# Fitting a minibinder to a nucleoside 2-deoxyribosyltransferase-like protein

How can a small protein cover a greasy surface while satisfying the charged groups around it? That is the problem posed by this nucleoside 2-deoxyribosyltransferase-like protein from unclassified Dolichocephalovirinae. Its largely helical site mixes aliphatic and aromatic side chains with arginines and other polar residues.

Target sequence: MRRKTLHVTPPKRVERPEDDRRPSIFLAGTIDMGLSQDWQAIARRSLEGAASVIYNPRRPDWDSSWEQRLDNMEFREQVNWEMDMIQASDLVFIHFEGDSKSPITLGELYWMLATRPEQVVVSCAPQFWRRGNVEVMCDRIGVPLHTDLYDALDHLHSRL

Starting binder, 63 residues: MTKEELKEEIYEEFQEYYEMMMEFLEEAADSGDSDEIDERLDRFMDEFDEFFLEKFEELEKAN

Computed backbone of the complex, before any changes:
Amino acid sequence: MRRKTLHVTPPKRVERPEDDRRPSIFLAGTIDMGLSQDWQAIARRSLEGAASVIYNPRRPDWDSSWEQRLDNMEFREQVNWEMDMIQASDLVFIHFEGDSKSPITLGELYWMLATRPEQVVVSCAPQFWRRGNVEVMCDRIGVPLHTDLYDALDHLHSRL
Amino acid sequence: MTKEELKEEIYEEFQEYYEMMMEFLEEAADSGDSDEIDERLDRFMDEFDEFFLEKFEELEKAN
Repeated sequence: MRRKTLHVTPPKRVERPEDDRRPSIFLAGTIDMGLSQDWQAIARRSLEGAASVIYNPRRPDWDSSWEQRLDNMEFREQVNWEMDMIQASDLVFIHFEGDSKSPITLGELYWMLATRPEQVVVSCAPQFWRRGNVEVMCDRIGVPLHTDLYDALDHLHSRL
Repeated sequence: MTKEELKEEIYEEFQEYYEMMMEFLEEAADSGDSDEIDERLDRFMDEFDEFFLEKFEELEKAN
């Protein structure tokens, strides 16, 4: 029987099924409020069948306009969802697009480097505005830093 | 303090980082001066870098 990967987006909270030995994976990184390349879709297609659950914080109905965004409660629930699902995940894949600032993702990276360095794979475009800082932090902990999304996905697959 | 206790403190301090960052992003959205926003964000992130470098060192020394 072919077992599909569960794709989970906010606000759904799903744990890896106990009878599925494949790892659950959180896709942390540039959302760019829905305007950037949908790298999460690329990762999702790459990981189909190999992961039990993919937690994807990017959703097509998310309003990125500050004047038109949902109230602070829904934004706070999004952030809390991300923190909870990162903690529930077996592996965290972190990707920074070159044309983004991604301060929330930077915090998530540092949190993972401090607490779960063996469960994180990091990809960062060379044009990312704090690329040098990401390099220093990853190097300090000994976590490899990939420049290309597809190379990072290959490395993630080797960990499965 | 044990490594596990220190990791829990790091998680709690990271939650406070989210709160501060959310407030900063809301102010930035209202501002409209992109150069000033970028400079303030750089300073914010530099302080956060320093915080985590200290935590990495504490983790290396913890039991």

The structures and binding outcomes described here all come from computation, and none is an experimental measurement.

The binder meets the target with two helices. Residues numbered up to 63 below are the binder's, and those from 70 upward are the target's. Each design makes several substitutions in the reference, meaning the best design so far, which is initially the starting binder.

## Design 1

What happens when F14Y, A29K and E60D are made together?

The modelled interaction gets stronger. On the first helix, Y14 keeps the phenylalanine's contacts with target M83, G107 and W111 but loses E108. K29 only brushes the target, while D60, on the second helix, preserves the salt bridge to R140. Binder L25 also settles against P103 and I104, which may help, though no single substitution can be credited. This design becomes the reference.

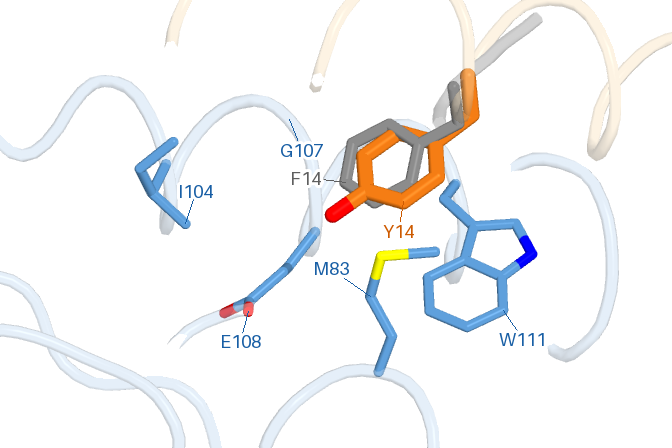
F14Y near target M83, G107, E108 and W111, with the old side chain gray, the new one orange and target residues blue. Throughout, dashed lines are the polar contacts of just the one model drawn; only those that persist from model to model count as bonds in the text.

## Design 2

How does the binder fare with E26N and L41V?

The pair is predicted to be deleterious and is dropped. E26 touches target N72 and pairs with R76, whereas uncharged N26 holds neither. On the second helix, L41 spans K101, P103 and W129, but the shorter valine reaches only W129. Either loss could be responsible.

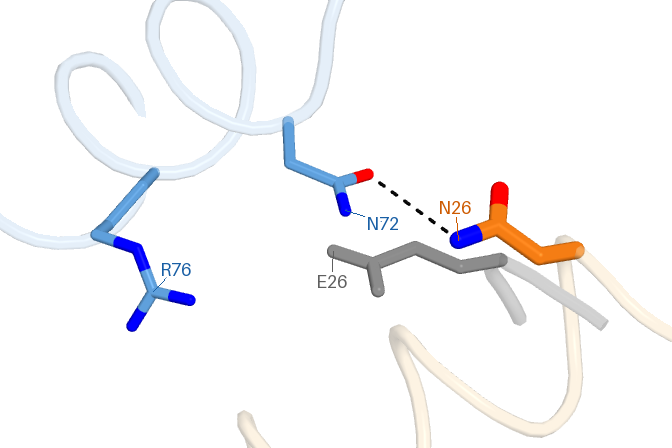
E26N beside target N72 and R76.

## Design 3

What is the effect of F48E with D60H?

The modelled interaction gets much weaker, so the reference stands. The F48 ring lies against target G107 and Y110, and glutamate gives up both, plausibly because a carboxylate is costly to bury there. H60 also loses the salt bridge to R140.

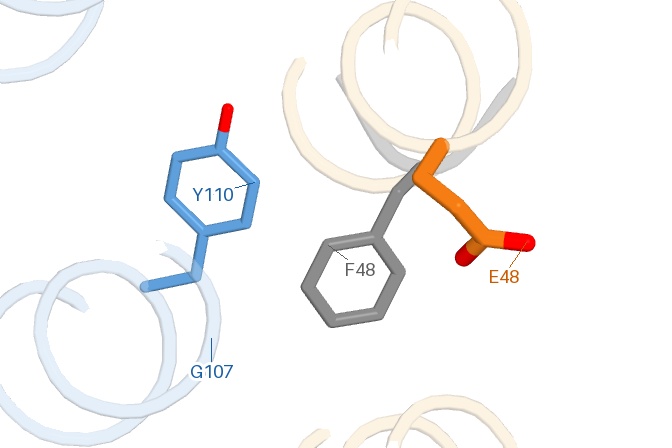
F48E beside target G107 and Y110.

## Design 4

What follows from L41M and F56W?

They are computed to be unfavorable and are discarded. On the second helix, F56 nestles among target L113, A114, M137, R140 and I141. Tryptophan retains only A114 and I141, suggesting that the larger ring fits poorly. M41 keeps K101 and W129 but loses P103.

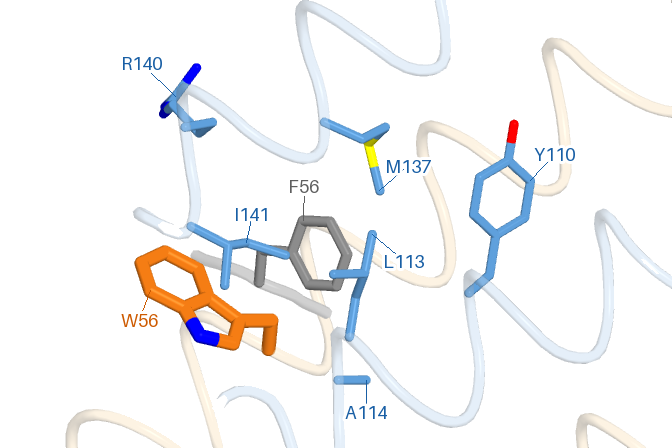
F56W among target L113, A114, M137, R140 and I141.

## Design 5

How do M45A and E57Y affect the second helix's predicted hold?

The combination is predicted to be neutral, leaving the reference in place. A45 still meets target W129 and R130 but falls short of L106, and Y57 forfeits a salt bridge to R140. New hydrogen bonds from binder Y14 and Q15 may offset these losses.

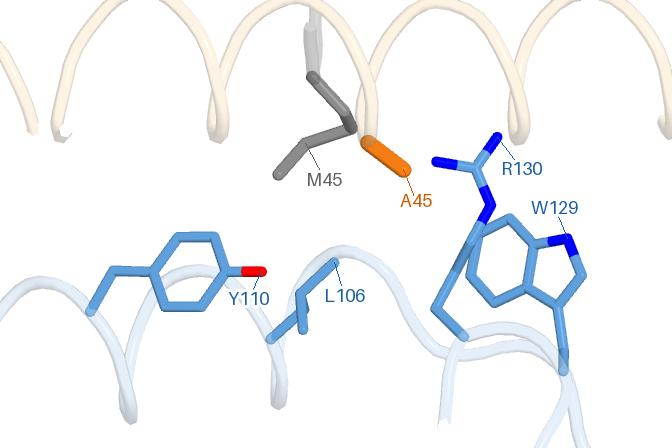
M45A near target L106, W129 and R130.

## Design 6

What do Y11N and F52V do?

They weaken the modelled interaction and are not kept. Y11 rests against target M83, Q87 and W111 and hydrogen-bonds to Q87, while asparagine offers just a hydrogen bond to W111. V52 keeps Y110 and picks up M137 but leaves W111 and A114. Both substitutions remove a ring near W111, probably leaving less nonpolar surface covered.

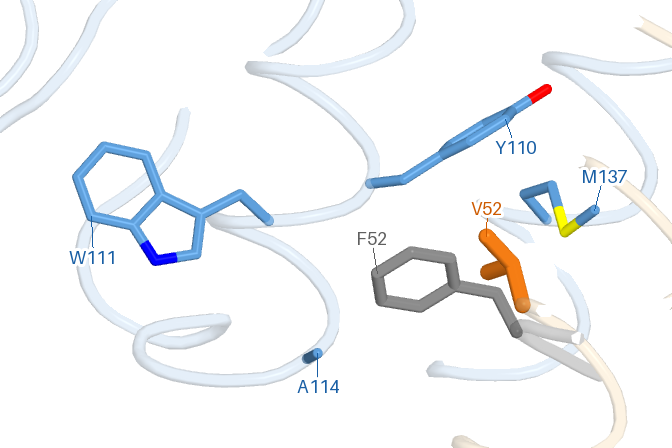
F52V near target Y110, W111, A114 and M137.

## Design 7

How does the trio Y18W, L25Y and L59M compare with the reference?

The modelled interaction is essentially unchanged, and the reference stays. W18 retains target V79 and M83 and adds I104, but lacks the tyrosine's hydrogen bonds to N80 and the R76 backbone. Y25 keeps F75 while losing P103 and I104, and M59 only grazes A114. The added bulk brings no net predicted benefit.

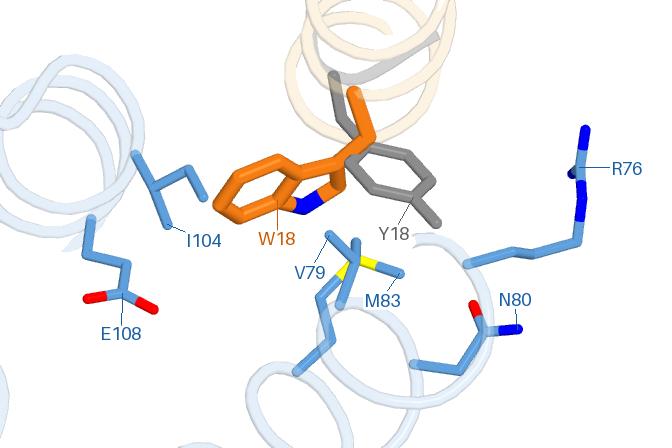
Y18W near target R76, V79, N80, M83 and I104.

## Design 8

What comes of the neighboring substitutions F52L and L53M?

They are computed to be strongly unfavorable and are set aside. L52 touches target Y110 but no longer W111 or A114, whereas M53 keeps M137 and adds R140. The lost packing points toward position 52, where leucine may be unable to replace a broad, flat ring.

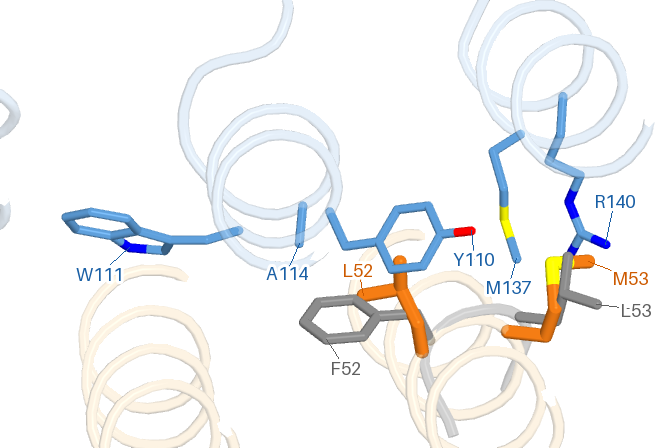
F52L and L53M near target Y110, W111, A114, M137 and R140.

## Design 9

What if Y14F and F56Y move a hydroxyl from one helix to the other?

The modelled interaction gets far weaker, and neither is retained. F14 keeps target G107 and W111 but loses M83. Y56 holds only I141, surrendering L113, A114, M137 and R140. As with tryptophan, this pocket seems to resist a larger, more polar ring, although reverting position 14 may contribute.

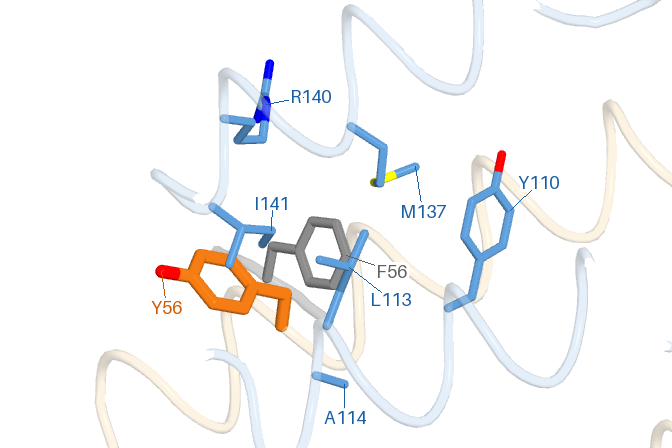
F56Y among target L113, A114, M137, R140 and I141.

## Design 10

What is the result of adding lysines through Y18K and S34K?

The pair is predicted to be beneficial and gives the new reference. K18 loses the tyrosine's hydrogen bonds but still lies along target V79 and M83, as lysine's hydrocarbon stem allows. Position 34 has no lasting contact before or after. The contacts do not explain the gain, though extra positive charge might suit this very acidic binder.

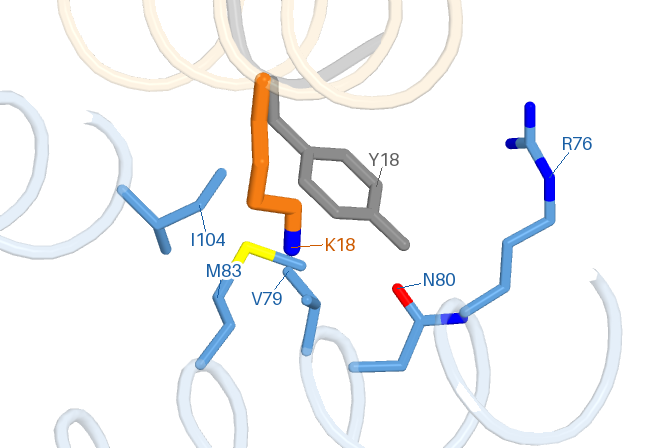
Y18K near target R76, V79, N80 and M83.

## Design 11

Where do E19L, L25A and F48Y leave the binder?

Their computed effect is neutral, so the reference is unchanged. L19 loses the salt bridge to target R76, A25 withdraws from F75, P103 and I104, and Y48 keeps Y110 but not G107. New contacts, including a hydrogen bond from binder Y14 to E108, may compensate.

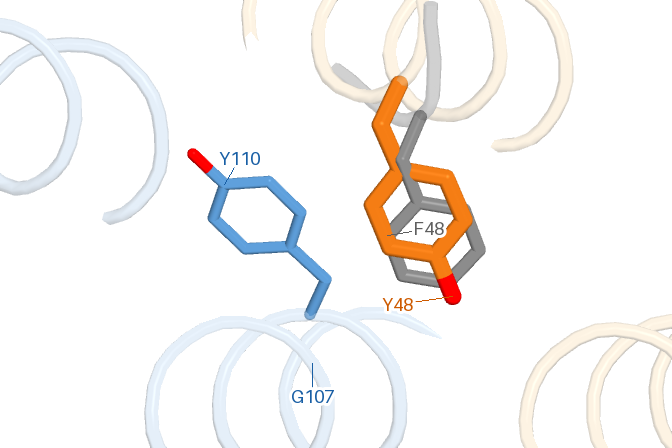
F48Y beside target G107 and Y110.

## Design 12

What happens when Y17F and E26A remove polar groups from the first helix?

The modelled interaction holds level, and the reference stays. Neither ring at position 17 engages the target consistently here. A26 loses the R76 salt bridge and only skims N72. That bridge appears dispensable, shifting suspicion in design 2 toward L41V without proving it.

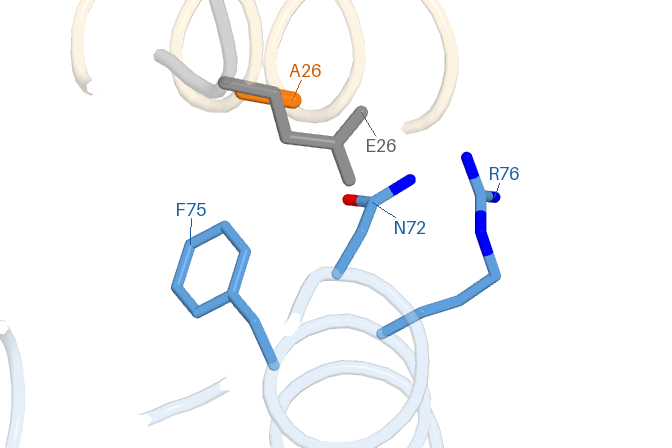
E26A near target N72, F75 and R76.

## Design 13

How do K18R and E19Q perform together?

They are predicted to be neutral and are not adopted. Arginine covers target V79 and M83 just as lysine does. Q19, lacking glutamate's charge, trades the R76 salt bridge for a glancing contact. Either both effects are small or they cancel.

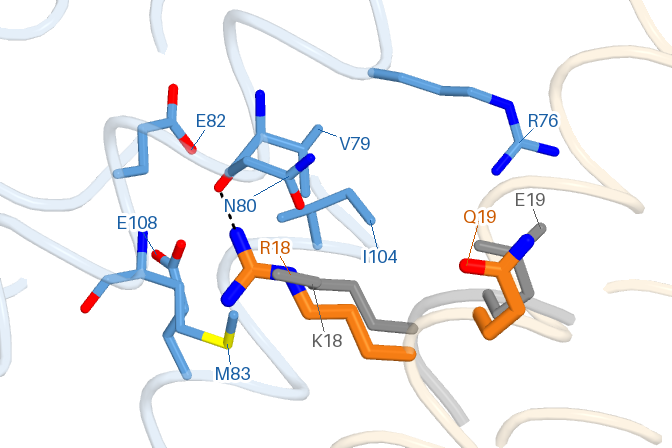
K18R and E19Q near target R76, V79, N80 and M83.

## Design 14

What is the effect of I10A with K18R?

This combination is computed to be favorable and becomes the reference. R18 keeps target V79 and M83, and now also hydrogen-bonds to N80. I10 rests against A114, while the smaller alanine only brushes A114 and T115. The new bond may help, but K18R brings no net gain alongside E19Q, so the credit cannot be assigned to arginine alone.

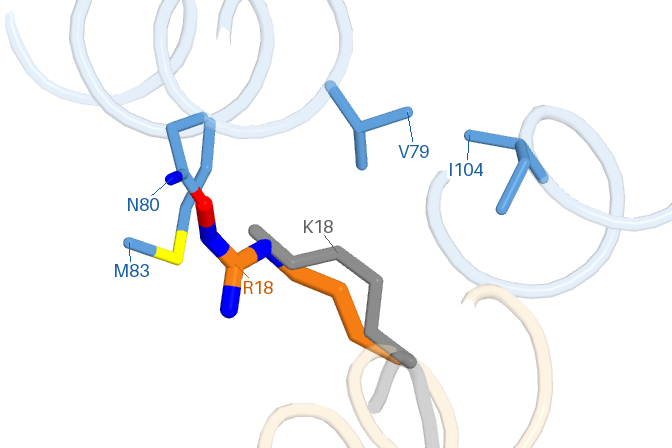
K18R near target V79, N80, M83 and I104.

## Design 15

How does the binder respond to Y17F and D60N?

The modelled interaction gets weaker, so both are dropped. In this reference, Y17 hydrogen-bonds to the backbone of target P103. Phenylalanine cannot, though it still touches G107. N60 loses aspartate's already faint contact with R140, and the bond from binder R18 to N80 also disappears. Several small losses may add up.

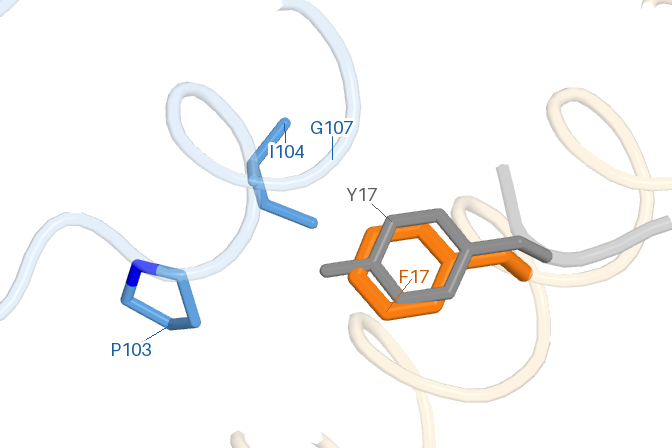
Y17F near target P103, I104 and G107.

## Design 16

What do Y17F and E26A do in the present reference?

They are again predicted to be neutral and are not carried forward. F17 loses the backbone hydrogen bond but lies against target P103 and G107. A26 gives up F75 and R76 and scarcely reaches N72. Since Y17F is tolerated here, D60N looks the likelier liability in design 15, perhaps because it removes a negative charge near R140.

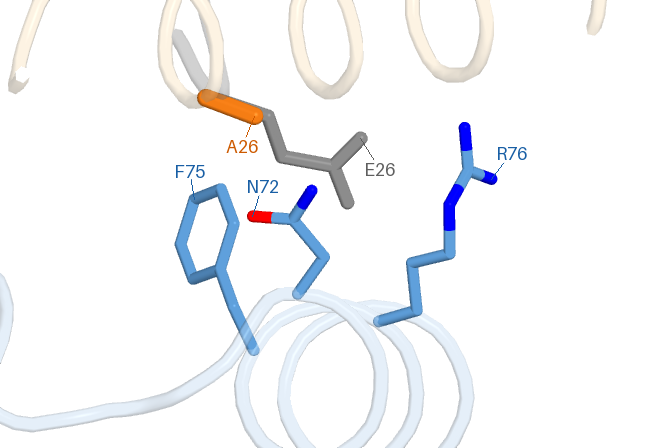
E26A beside target N72, F75 and R76.

## Design 17

What follows from Y17H and F52L?

The pair is predicted to be strongly deleterious, and the reference stands. H17 loses the backbone hydrogen bond and makes only slight contact with target P103 and G107. L52 keeps Y110 but leaves A114. F52L is shared with design 8, another large predicted loss, which strengthens the case for phenylalanine without isolating its effect.

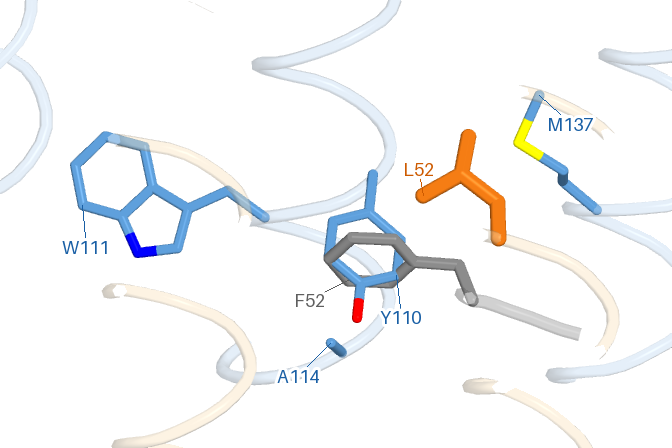
F52L near target Y110, W111, A114 and M137.

## Design 18

How do Q15Y and F48I compare with the reference?

The modelled interaction is about as strong as before, and neither is kept. Q15 hardly reaches target M83, whereas tyrosine covers V79 and M83 and hydrogen-bonds to R76. Binder R18, however, loses N80 and M83, so these neighbors may compete. I48 keeps Y110 but loses G107, suggesting that an aliphatic side chain can serve here.

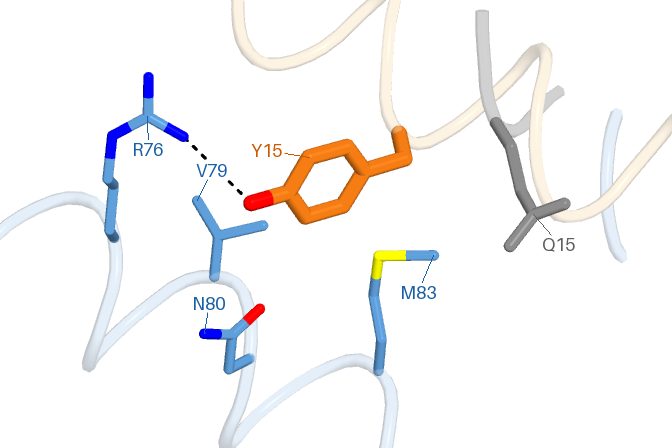
Q15Y near target R76, V79, N80 and M83.

## What this target wants

The best binder is design 14. It differs from the start by I10A, F14Y, Y18R, A29K, S34K and E60D, and its modelled interaction is much stronger.

Final sequence: MTKEELKEEAYEEYQEYREMMMEFLEEAKDSGDKDEIDERLDRFMDEFDEFFLEKFEELDKAN

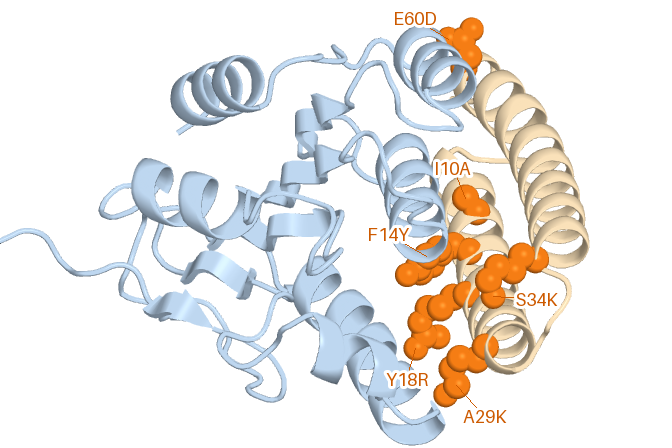
The whole final complex, with the target pale blue, the binder pale orange and side chains that differ from the start as orange spheres.

Because substitutions come in groups, preferences at single positions are inferences. The predictions most clearly favor phenylalanine at binder position 52, against target Y110 and A114, and at 56, among L113, A114, M137, R140 and I141. Every design with a smaller aliphatic residue at 52 or a larger ring at 56 is computed to be unfavorable. They also favor leucine over valine or methionine at 41, and a largely nonpolar side chain at 48, where tyrosine and isoleucine appear tolerated but glutamate is best avoided.

On the first helix, the predictions favor tyrosines at 11 and 14, beside target W111, and a long basic residue at 18, with its stem across V79 and M83. Tyrosine or phenylalanine appears to suit 17. Binder M21 and M22 add nonpolar contacts around F75, P103 and I104, though neither is varied.

Around this core, the predictions lean toward keeping an acid at binder position 60, near target R140. Binder D42, D46 and D49 pair with R130 but are likewise untested, while the salt bridges from 19 and 26 to R76 appear expendable. Overall, the predictions favor closely fitted nonpolar packing over added bulk or any single salt bridge to R76.